The target is a DUF1858 domain-containing protein from a Nitrospirota bacterium, possibly a single domain of it.

Target sequence: MLKKMKKEDINPDTKISALLQEHPELMDFFLSLGLCGCEYGHDPSLGWPLWRAAKEKNLQVKELIEEIKKRLP

Starting nanobody (both chains are numbered sequentially): QVQLQESGGGLVQAGGSLRLSCAASGNPDDLSLMGWYRQAPGKEREFVAAILWRGSAAYADSVKGRFTISRDNAKNTVYLQMNSLKPEDTAVYYCASGARSYWGQGTQVTVSS

Predicted starting complex, target first:
Amino acid sequence: MLKKMKKEDINPDTKISALLQEHPELMDFFLSLGLCGCEYGHDPSLGWPLWRAAKEKNLQVKELIEEIKKRLP
Amino acid sequence: QVQLQESGGGLVQAGGSLRLSCAASGNPDDLSLMGWYRQAPGKEREFVAAILWRGSAAYADSVKGRFTISRDNAKNTVYLQMNSLKPEDTAVYYCASGARSYWGQGTQVTVSS
Repeated sequence: MLKKMKKEDINPDTKISALLQEHPELMDFFLSLGLCGCEYGHDPSLGWPLWRAAKEKNLQVKELIEEIKKRLP
Repeated sequence: QVQLQESGGGLVQAGGSLRLSCAASGNPDDLSLMGWYRQAPGKEREFVAAILWRGSAAYADSVKGRFTISRDNAKNTVYLQMNSLKPEDTAVYYCASGARSYWGQGTQVTVSS
């Protein structure tokens, strides 16, 4: 059983798959940005760290992380 | 809790431009991520563009360089400037917020060849 990821542990190297494993409610958030066009295991972005997801979508990684943190307890 | 109203759709010739607006009201926490989706007849709804509160924006590959999403946070309004329109852009365009929890009624965009 893995230790639950805390909001302060999230950084540009954090993988989307790790976030979704701990916080599956974030799936709709990533879909809203045009990431993860499918369920788990179908989209290569699931294996991406957040910096790559931000780069591929022309987002600022700092703002992406800020929005993720808003959606976590 | 969130109300979204799209406007600005219509009929335009290929190569033309349209600007869509989405007026939003409701819980500010649900308005930080807003976006546009579209649905053509017989197809699934697809992502077009999204914008975060501070203006960071993402686009579908099919619209990059032609469409620009922007927002006016004082007016709680999101815009989609659509340039170089193609018949393939014909669809109902939907505004969404709250990570796809809230949707507008849609506005029709028709691009004639």

All structures and outcomes here are computed predictions, not experimental measurements.

## Variant 1: positions 33 and 59

Carrying Leu33 to Pro in CDR1 and Tyr59 to Ile in CDR2, the nanobody is predicted to bind far more strongly than the starting design. The start has no reliably placed complex, whereas this variant docks with Pro33 against the target's Phe29 and Leu33. Ile59 makes no lasting contact. Proline may stiffen the loop while offering a compact nonpolar surface, but neither edit is tested alone. Both are carried forward as the baseline.

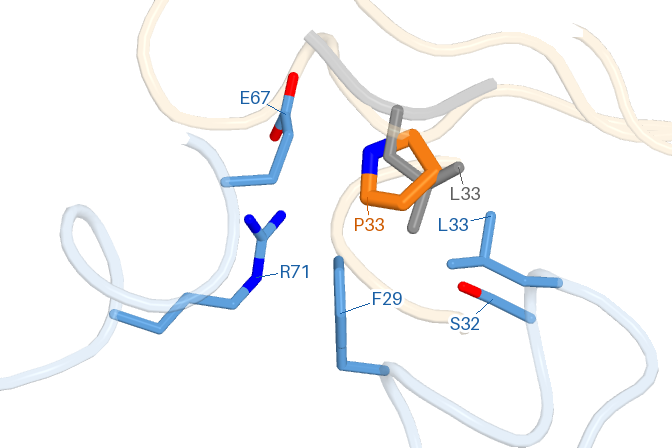
Leu33 to Pro, with the old side chain in gray, the new one in orange, and target residues including Phe29 and Leu33 in blue. Throughout, dashed lines are the polar contacts of just the one model drawn; the description keeps to bonds found in a majority of the models.

## Variant 2: position 54

In the Arg54 to Lys variant, predicted recognition of the target is about the same. Both CDR2 residues form a salt bridge with the target's Glu66, lie against its Glu63 and hydrogen-bond to Glu63 through their backbone. Lysine loses only the packing against Glu66, so either long, positive side chain seems to suit this acidic patch. The baseline keeps Arg54.

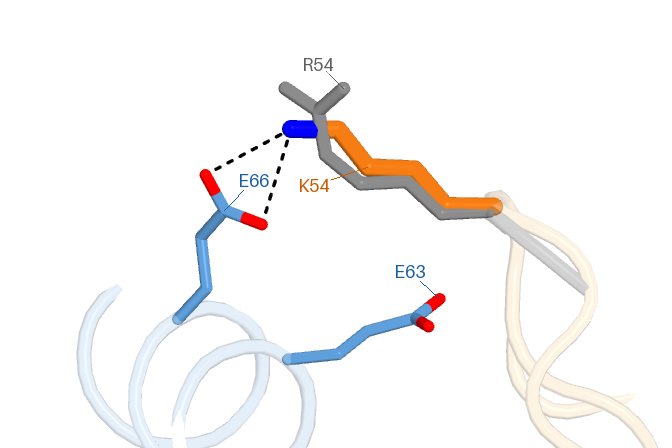
Arg54 to Lys beside the target's Glu63 and Glu66.

## Variant 3: position 101

Introduce Ser101 to Lys in CDR3 and what you get is an improvement in predicted binding. Neither residue touches the target consistently, and the binder's Arg54 loses its backbone hydrogen bond to the target's Glu63, so the contacts do not explain the gain. Lys101 joins the baseline.

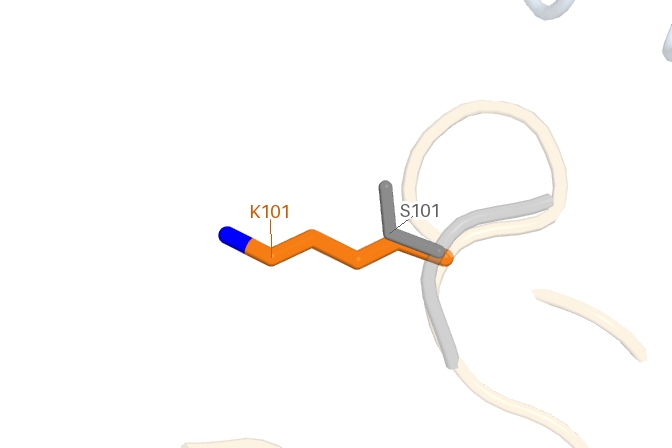
Ser101 to Lys, with no target residue close enough to be drawn.

## Variant 4: position 53

With Trp53 to Tyr in CDR2, the nanobody is expected to bind much as the baseline does. This position hydrogen-bonds to the target's Glu67 through its backbone, which either aromatic residue can supply. Elsewhere, the binder's Leu52 gains packing against the target's Leu59, while the binder's Asp30 comes close to the like-charged Glu67. These effects may offset each other. Trp53 stays.

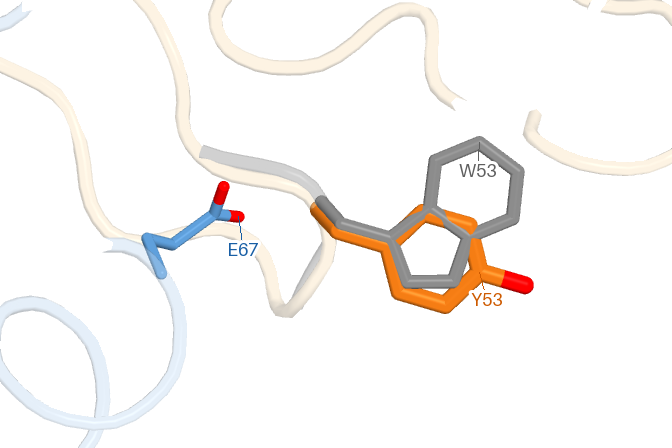
Trp53 to Tyr near the target's Glu67.

## Variant 5: positions 33 and 100

In the variant combining Pro33 to Leu with Arg100 to Pro in CDR3, modelled recognition is far poorer. The restored leucine still meets the target's Phe29 but trades the target's Leu33 for its Ser32. Arg100 lies against the target's Leu31 and Ser32, whereas proline only grazes Asp28 and Ser32.

Hydrogen bonds change too. The binder's Tyr37 switches from the backbone of the target's Leu31 to that of its Ser32, and Arg54 regains its bond to Glu63, but the backbone bonds from the binder's Ser32 to Arg71 and Trp53 to Glu67 disappear. Either edit could be responsible, and neither is kept.

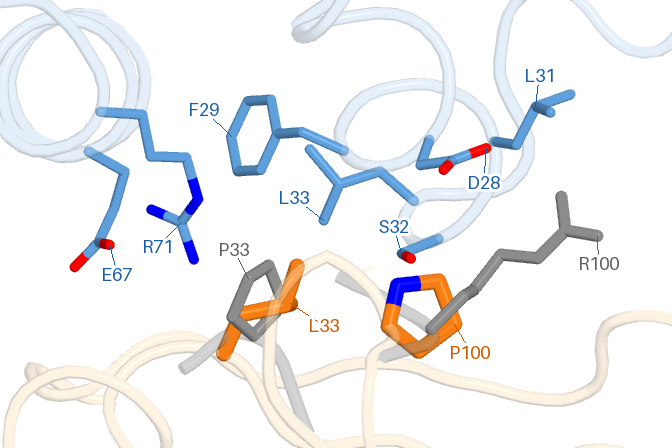
Pro33 to Leu and Arg100 to Pro, with target residues including Phe29, Leu31, Ser32 and Leu33.

## Variant 6: position 50

Introduce Ala50 to Leu in CDR2 and predicted binding declines sharply. Alanine's methyl group rests against the target's Leu33, and with leucine there is no longer a dependable docked structure. Although a larger hydrophobic residue can fill a gap, this site probably has none to fill. Ala50 stays.

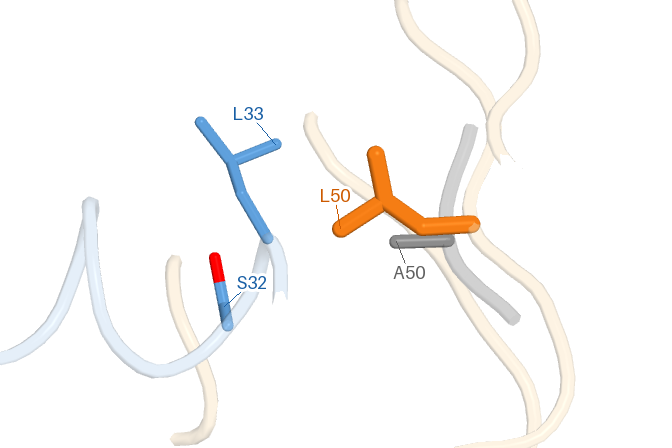
Ala50 to Leu near the target's Ser32 and Leu33.

## Variant 7: position 58

Carrying Ala58 to Ile in CDR2, the nanobody is predicted to be a much weaker binder than the baseline. Isoleucine keeps alanine's contacts with the target's Lys57 and Leu59 and also reaches its Leu33. However, the binder's Ala50 loses that same leucine, Phe47 leaves the target's Ser32, and Trp53 loses its backbone bond to Glu67. The branched side chain seems to wedge its neighbors away from the target. Ala58 stays.

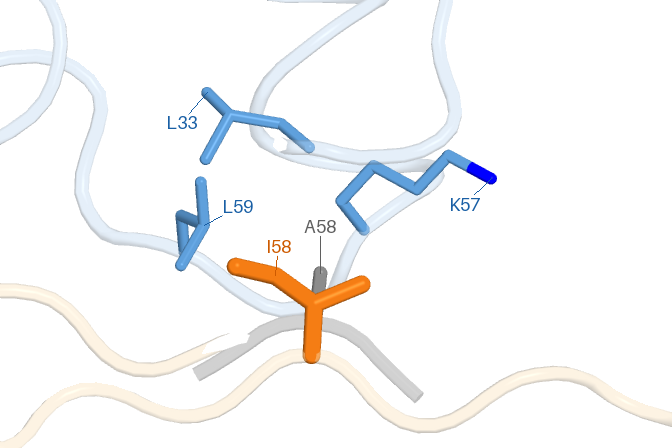
Ala58 to Ile among the target's Leu33, Lys57 and Leu59.

## Variant 8: position 57

In the Ala57 to Phe variant, computed recognition is far poorer. Like alanine, the ring at this CDR2 position only brushes the target's Lys57, Asn58 and Leu59, so the added bulk buys no packing. The only other change is the return of the backbone bond from the binder's Arg54 to Glu63, which leaves the drop unexplained. The edit is discarded.

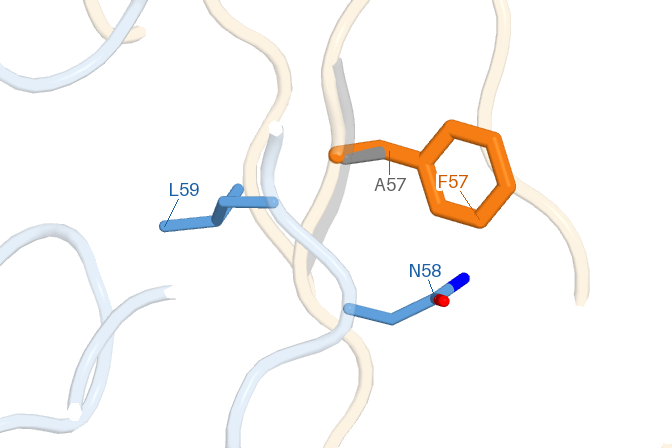
Ala57 to Phe near the target's Asn58 and Leu59.

## Variant 9: position 57

Introduce Ala57 to Asp and the prediction is a decline in binding. Aspartate skims the target's Lys57 without forming a salt bridge and loses alanine's light contact with Asn58 and Leu59. The binder's Ser56 also comes away from Leu59, although its Pro33 gains the target's Ser32 and its Arg100 gains Asp28. Together with the phenylalanine result, this suggests that a small, neutral residue suits this edge of the interface. Ala57 stays.

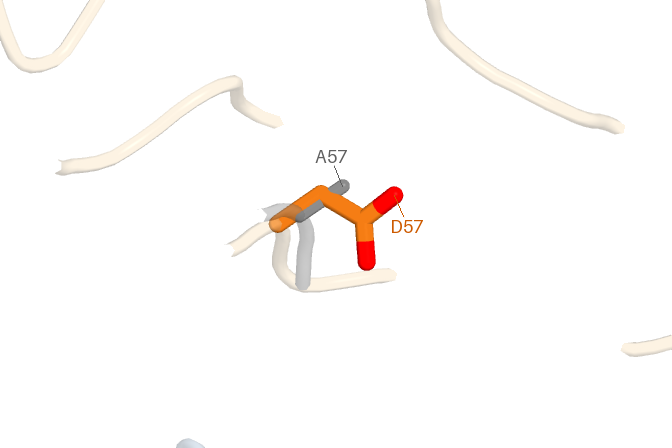
Ala57 to Asp, with the old binder laid onto the new pose and no target residue close enough to be drawn.

## Variant 10: positions 50 and 54

With Ala50 to Val and Arg54 to Tyr, the nanobody is expected to bind far more weakly than the baseline. Valine touches the target's Ser32 as well as its Leu33. Tyrosine lies against Glu63 and bonds to it through the backbone, but cannot replace arginine's salt bridge with Glu66. The binder's Trp53 shifts its backbone bond from Glu67 to Glu63. Crowding at 50 and lost charge at 54 are both plausible causes, and neither edit is kept.

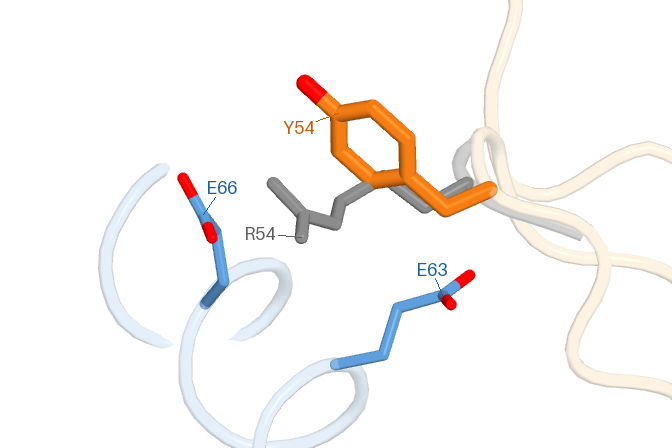
Arg54 to Tyr beside the target's Glu63 and Glu66.

## Variant 11: position 32

In the variant with Ser32 to His in CDR1, predicted recognition is much poorer. Serine hydrogen-bonds to the target's Glu67 and, through its backbone, to Arg71. Histidine keeps only the backbone bond, and the binder's Ser56 also loses its bond to the backbone of the target's Gln60. The ring is probably too large to stand in for the hydroxyl. Ser32 stays.

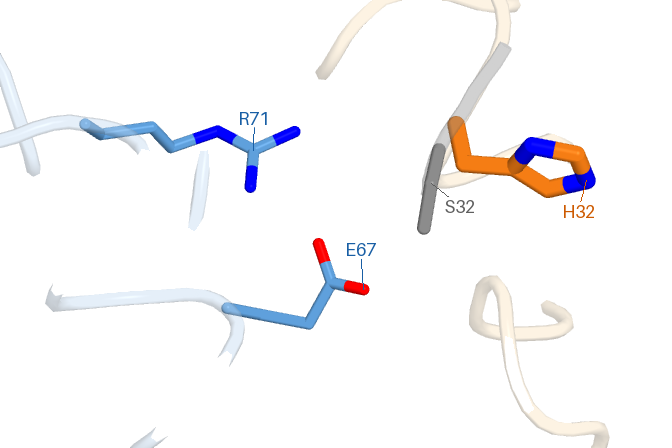
Ser32 to His near the target's Glu67 and Arg71.

## Variant 12: positions 32 and 54

Introduce Ser32 to Met together with Arg54 to Lys and modelled binding falls steeply. Methionine keeps the backbone bond to the target's Arg71 but loses the bond to Glu67, and the salt bridge from position 54 moves from Glu66 to Glu63.

The whole pose shifts. The binder's Asp30 pairs with Arg71, Pro33 reaches the target's Ser32 and Glu46 meets its Tyr40, while Phe47, Ala50 and Leu52 lose their packing against the target's Ser32, Leu33 and Glu63, respectively. Lys54 alone is neutral on an earlier baseline, making methionine the likelier cause. Neither edit is kept.

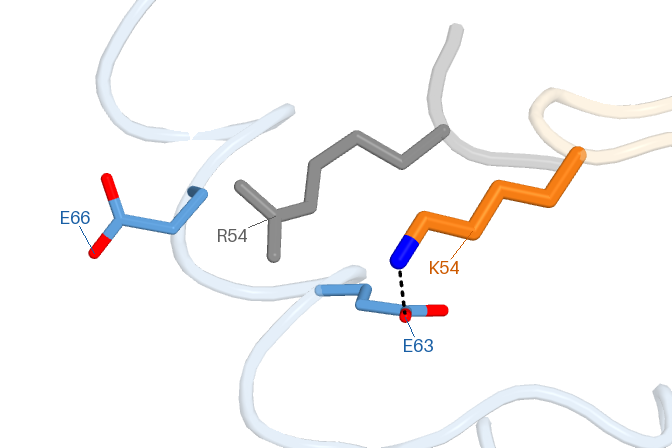
Arg54 to Lys with the target's Glu63 and Glu66.

## Variant 13: position 100

Carrying Arg100 to Leu in CDR3, the nanobody is predicted to be a stronger binder than the baseline. Both side chains lie against the target's Leu31 and Ser32, and leucine plausibly does so better because it brings no charge to a partly nonpolar surface. The binder's framework Tyr37 moves its hydrogen bond from the backbone of Leu31 to that of Ser32, and now packs against that serine too. Leu100 joins the baseline.

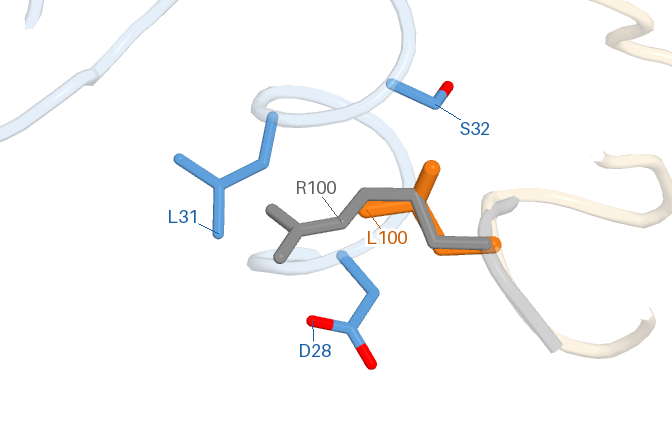
Arg100 to Leu beside the target's Asp28, Leu31 and Ser32.

## Variant 14: position 99

In the Ala99 to Gly variant, predicted recognition is essentially intact. This CDR3 alanine rests on the target's Phe29, whereas glycine makes only glancing contact with Asp28, Phe29 and Ser32. The methyl group apparently contributes little. With no gain, the baseline keeps Ala99.

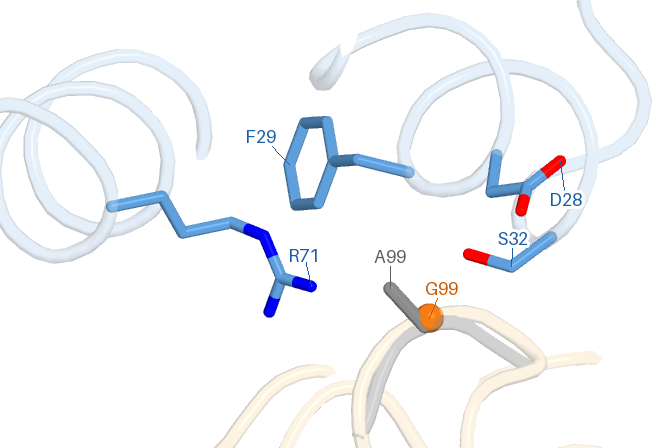
Ala99 to Gly near the target's Asp28, Phe29, Ser32 and Arg71.

## Variant 15: position 32

Introduce Ser32 to Asn and what you get is a large decline in predicted binding. Asparagine retains the hydrogen bonds to both the target's Glu67 and Arg71. However, the binder's Leu52 loses its packing against the target's Leu33 and Glu67, and Trp53 loses its backbone bond to Glu67. Since histidine, methionine and asparagine are all larger than serine, size seems to matter here even when the hydrogen bonds survive. Ser32 stays.

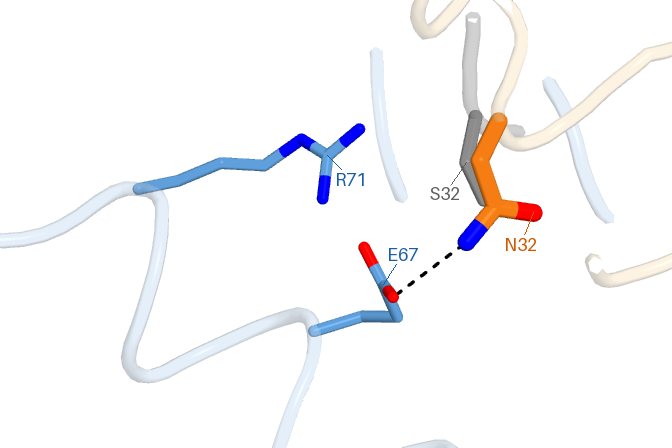
Ser32 to Asn with the target's Glu67 and Arg71.

## Variant 16: positions 54 and 100

With Arg54 to Asn and Leu100 to Phe, the nanobody is expected to bind far more weakly than the baseline. No reliable complex emerges, so new contacts cannot be described. Asparagine lacks the charge that pairs arginine with the target's Glu66, and phenylalanine may be too bulky where leucine meets the target's Leu31 and Ser32. The two effects cannot be separated, and both edits are dropped.

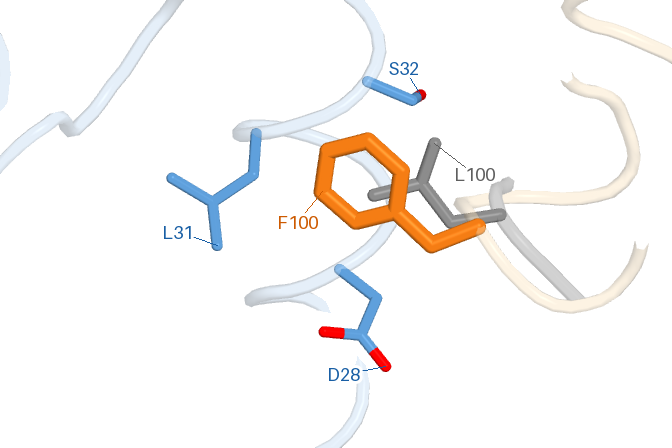
Leu100 to Phe near the target's Asp28, Leu31 and Ser32.

## Variant 17: position 56

In the Ser56 to Leu variant, computed recognition is far poorer. This CDR2 serine nestles against the target's Leu59 and Glu63, hydrogen-bonds to the backbone of Gln60, and bonds to Glu63 through both side chain and backbone. With leucine, the nanobody finds no convincing placement, probably because a bulky nonpolar group replaces a hydroxyl in a tight polar site. Ser56 stays.

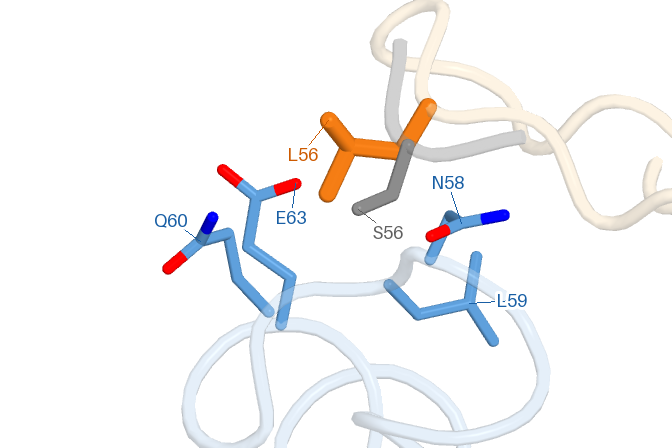
Ser56 to Leu among the target's Asn58, Leu59, Gln60 and Glu63.

## The best design

The best design is variant 13, which carries Leu33 to Pro, Tyr59 to Ile, Arg100 to Leu and Ser101 to Lys. Its interface is modelled with confidence, and its predicted binding is far better than that of the start.

Final sequence: QVQLQESGGGLVQAGGSLRLSCAASGNPDDLSPMGWYRQAPGKEREFVAAILWRGSAAIADSVKGRFTISRDNAKNTVYLQMNSLKPEDTAVYYCASGALKYWGQGTQVTVSS

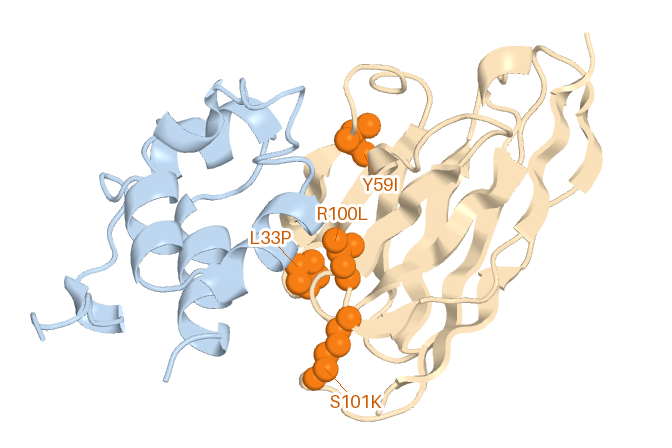
The whole final complex, with the target in pale blue, the binder in pale orange and the side chains that differ from the start as orange spheres.

## What this target wants

The predictions favor a close, largely nonpolar fit over the target's helical stretch from Phe29 to Leu33. The binder covers it with Pro33, Phe47, Ala50, Leu52, Ala99 and Leu100, while Tyr37 hydrogen-bonds to its backbone. Leucine is preferred to arginine at 100, and glycine is tolerated at 99. The binder's Ala58 extends the packing to the target's Lys57 and Leu59.

Along the target's Glu63, Glu66, Glu67 and Arg71, the predictions favor hydrogen bonds and a matching charge. That means serine at binder positions 32 and 56, backbone bonds from 53 to 55, and probably a positive residue at 54, where lysine does as well as arginine. Trp or Tyr serves at 53. Lys101 is also favored, without any steady contact to explain it.

The main thing to avoid is extra bulk at binder positions 32, 50, 56, 57 and 58. Every variant that enlarges one of these serines or alanines is predicted to bind less well, even when the new side chain touches more of the target.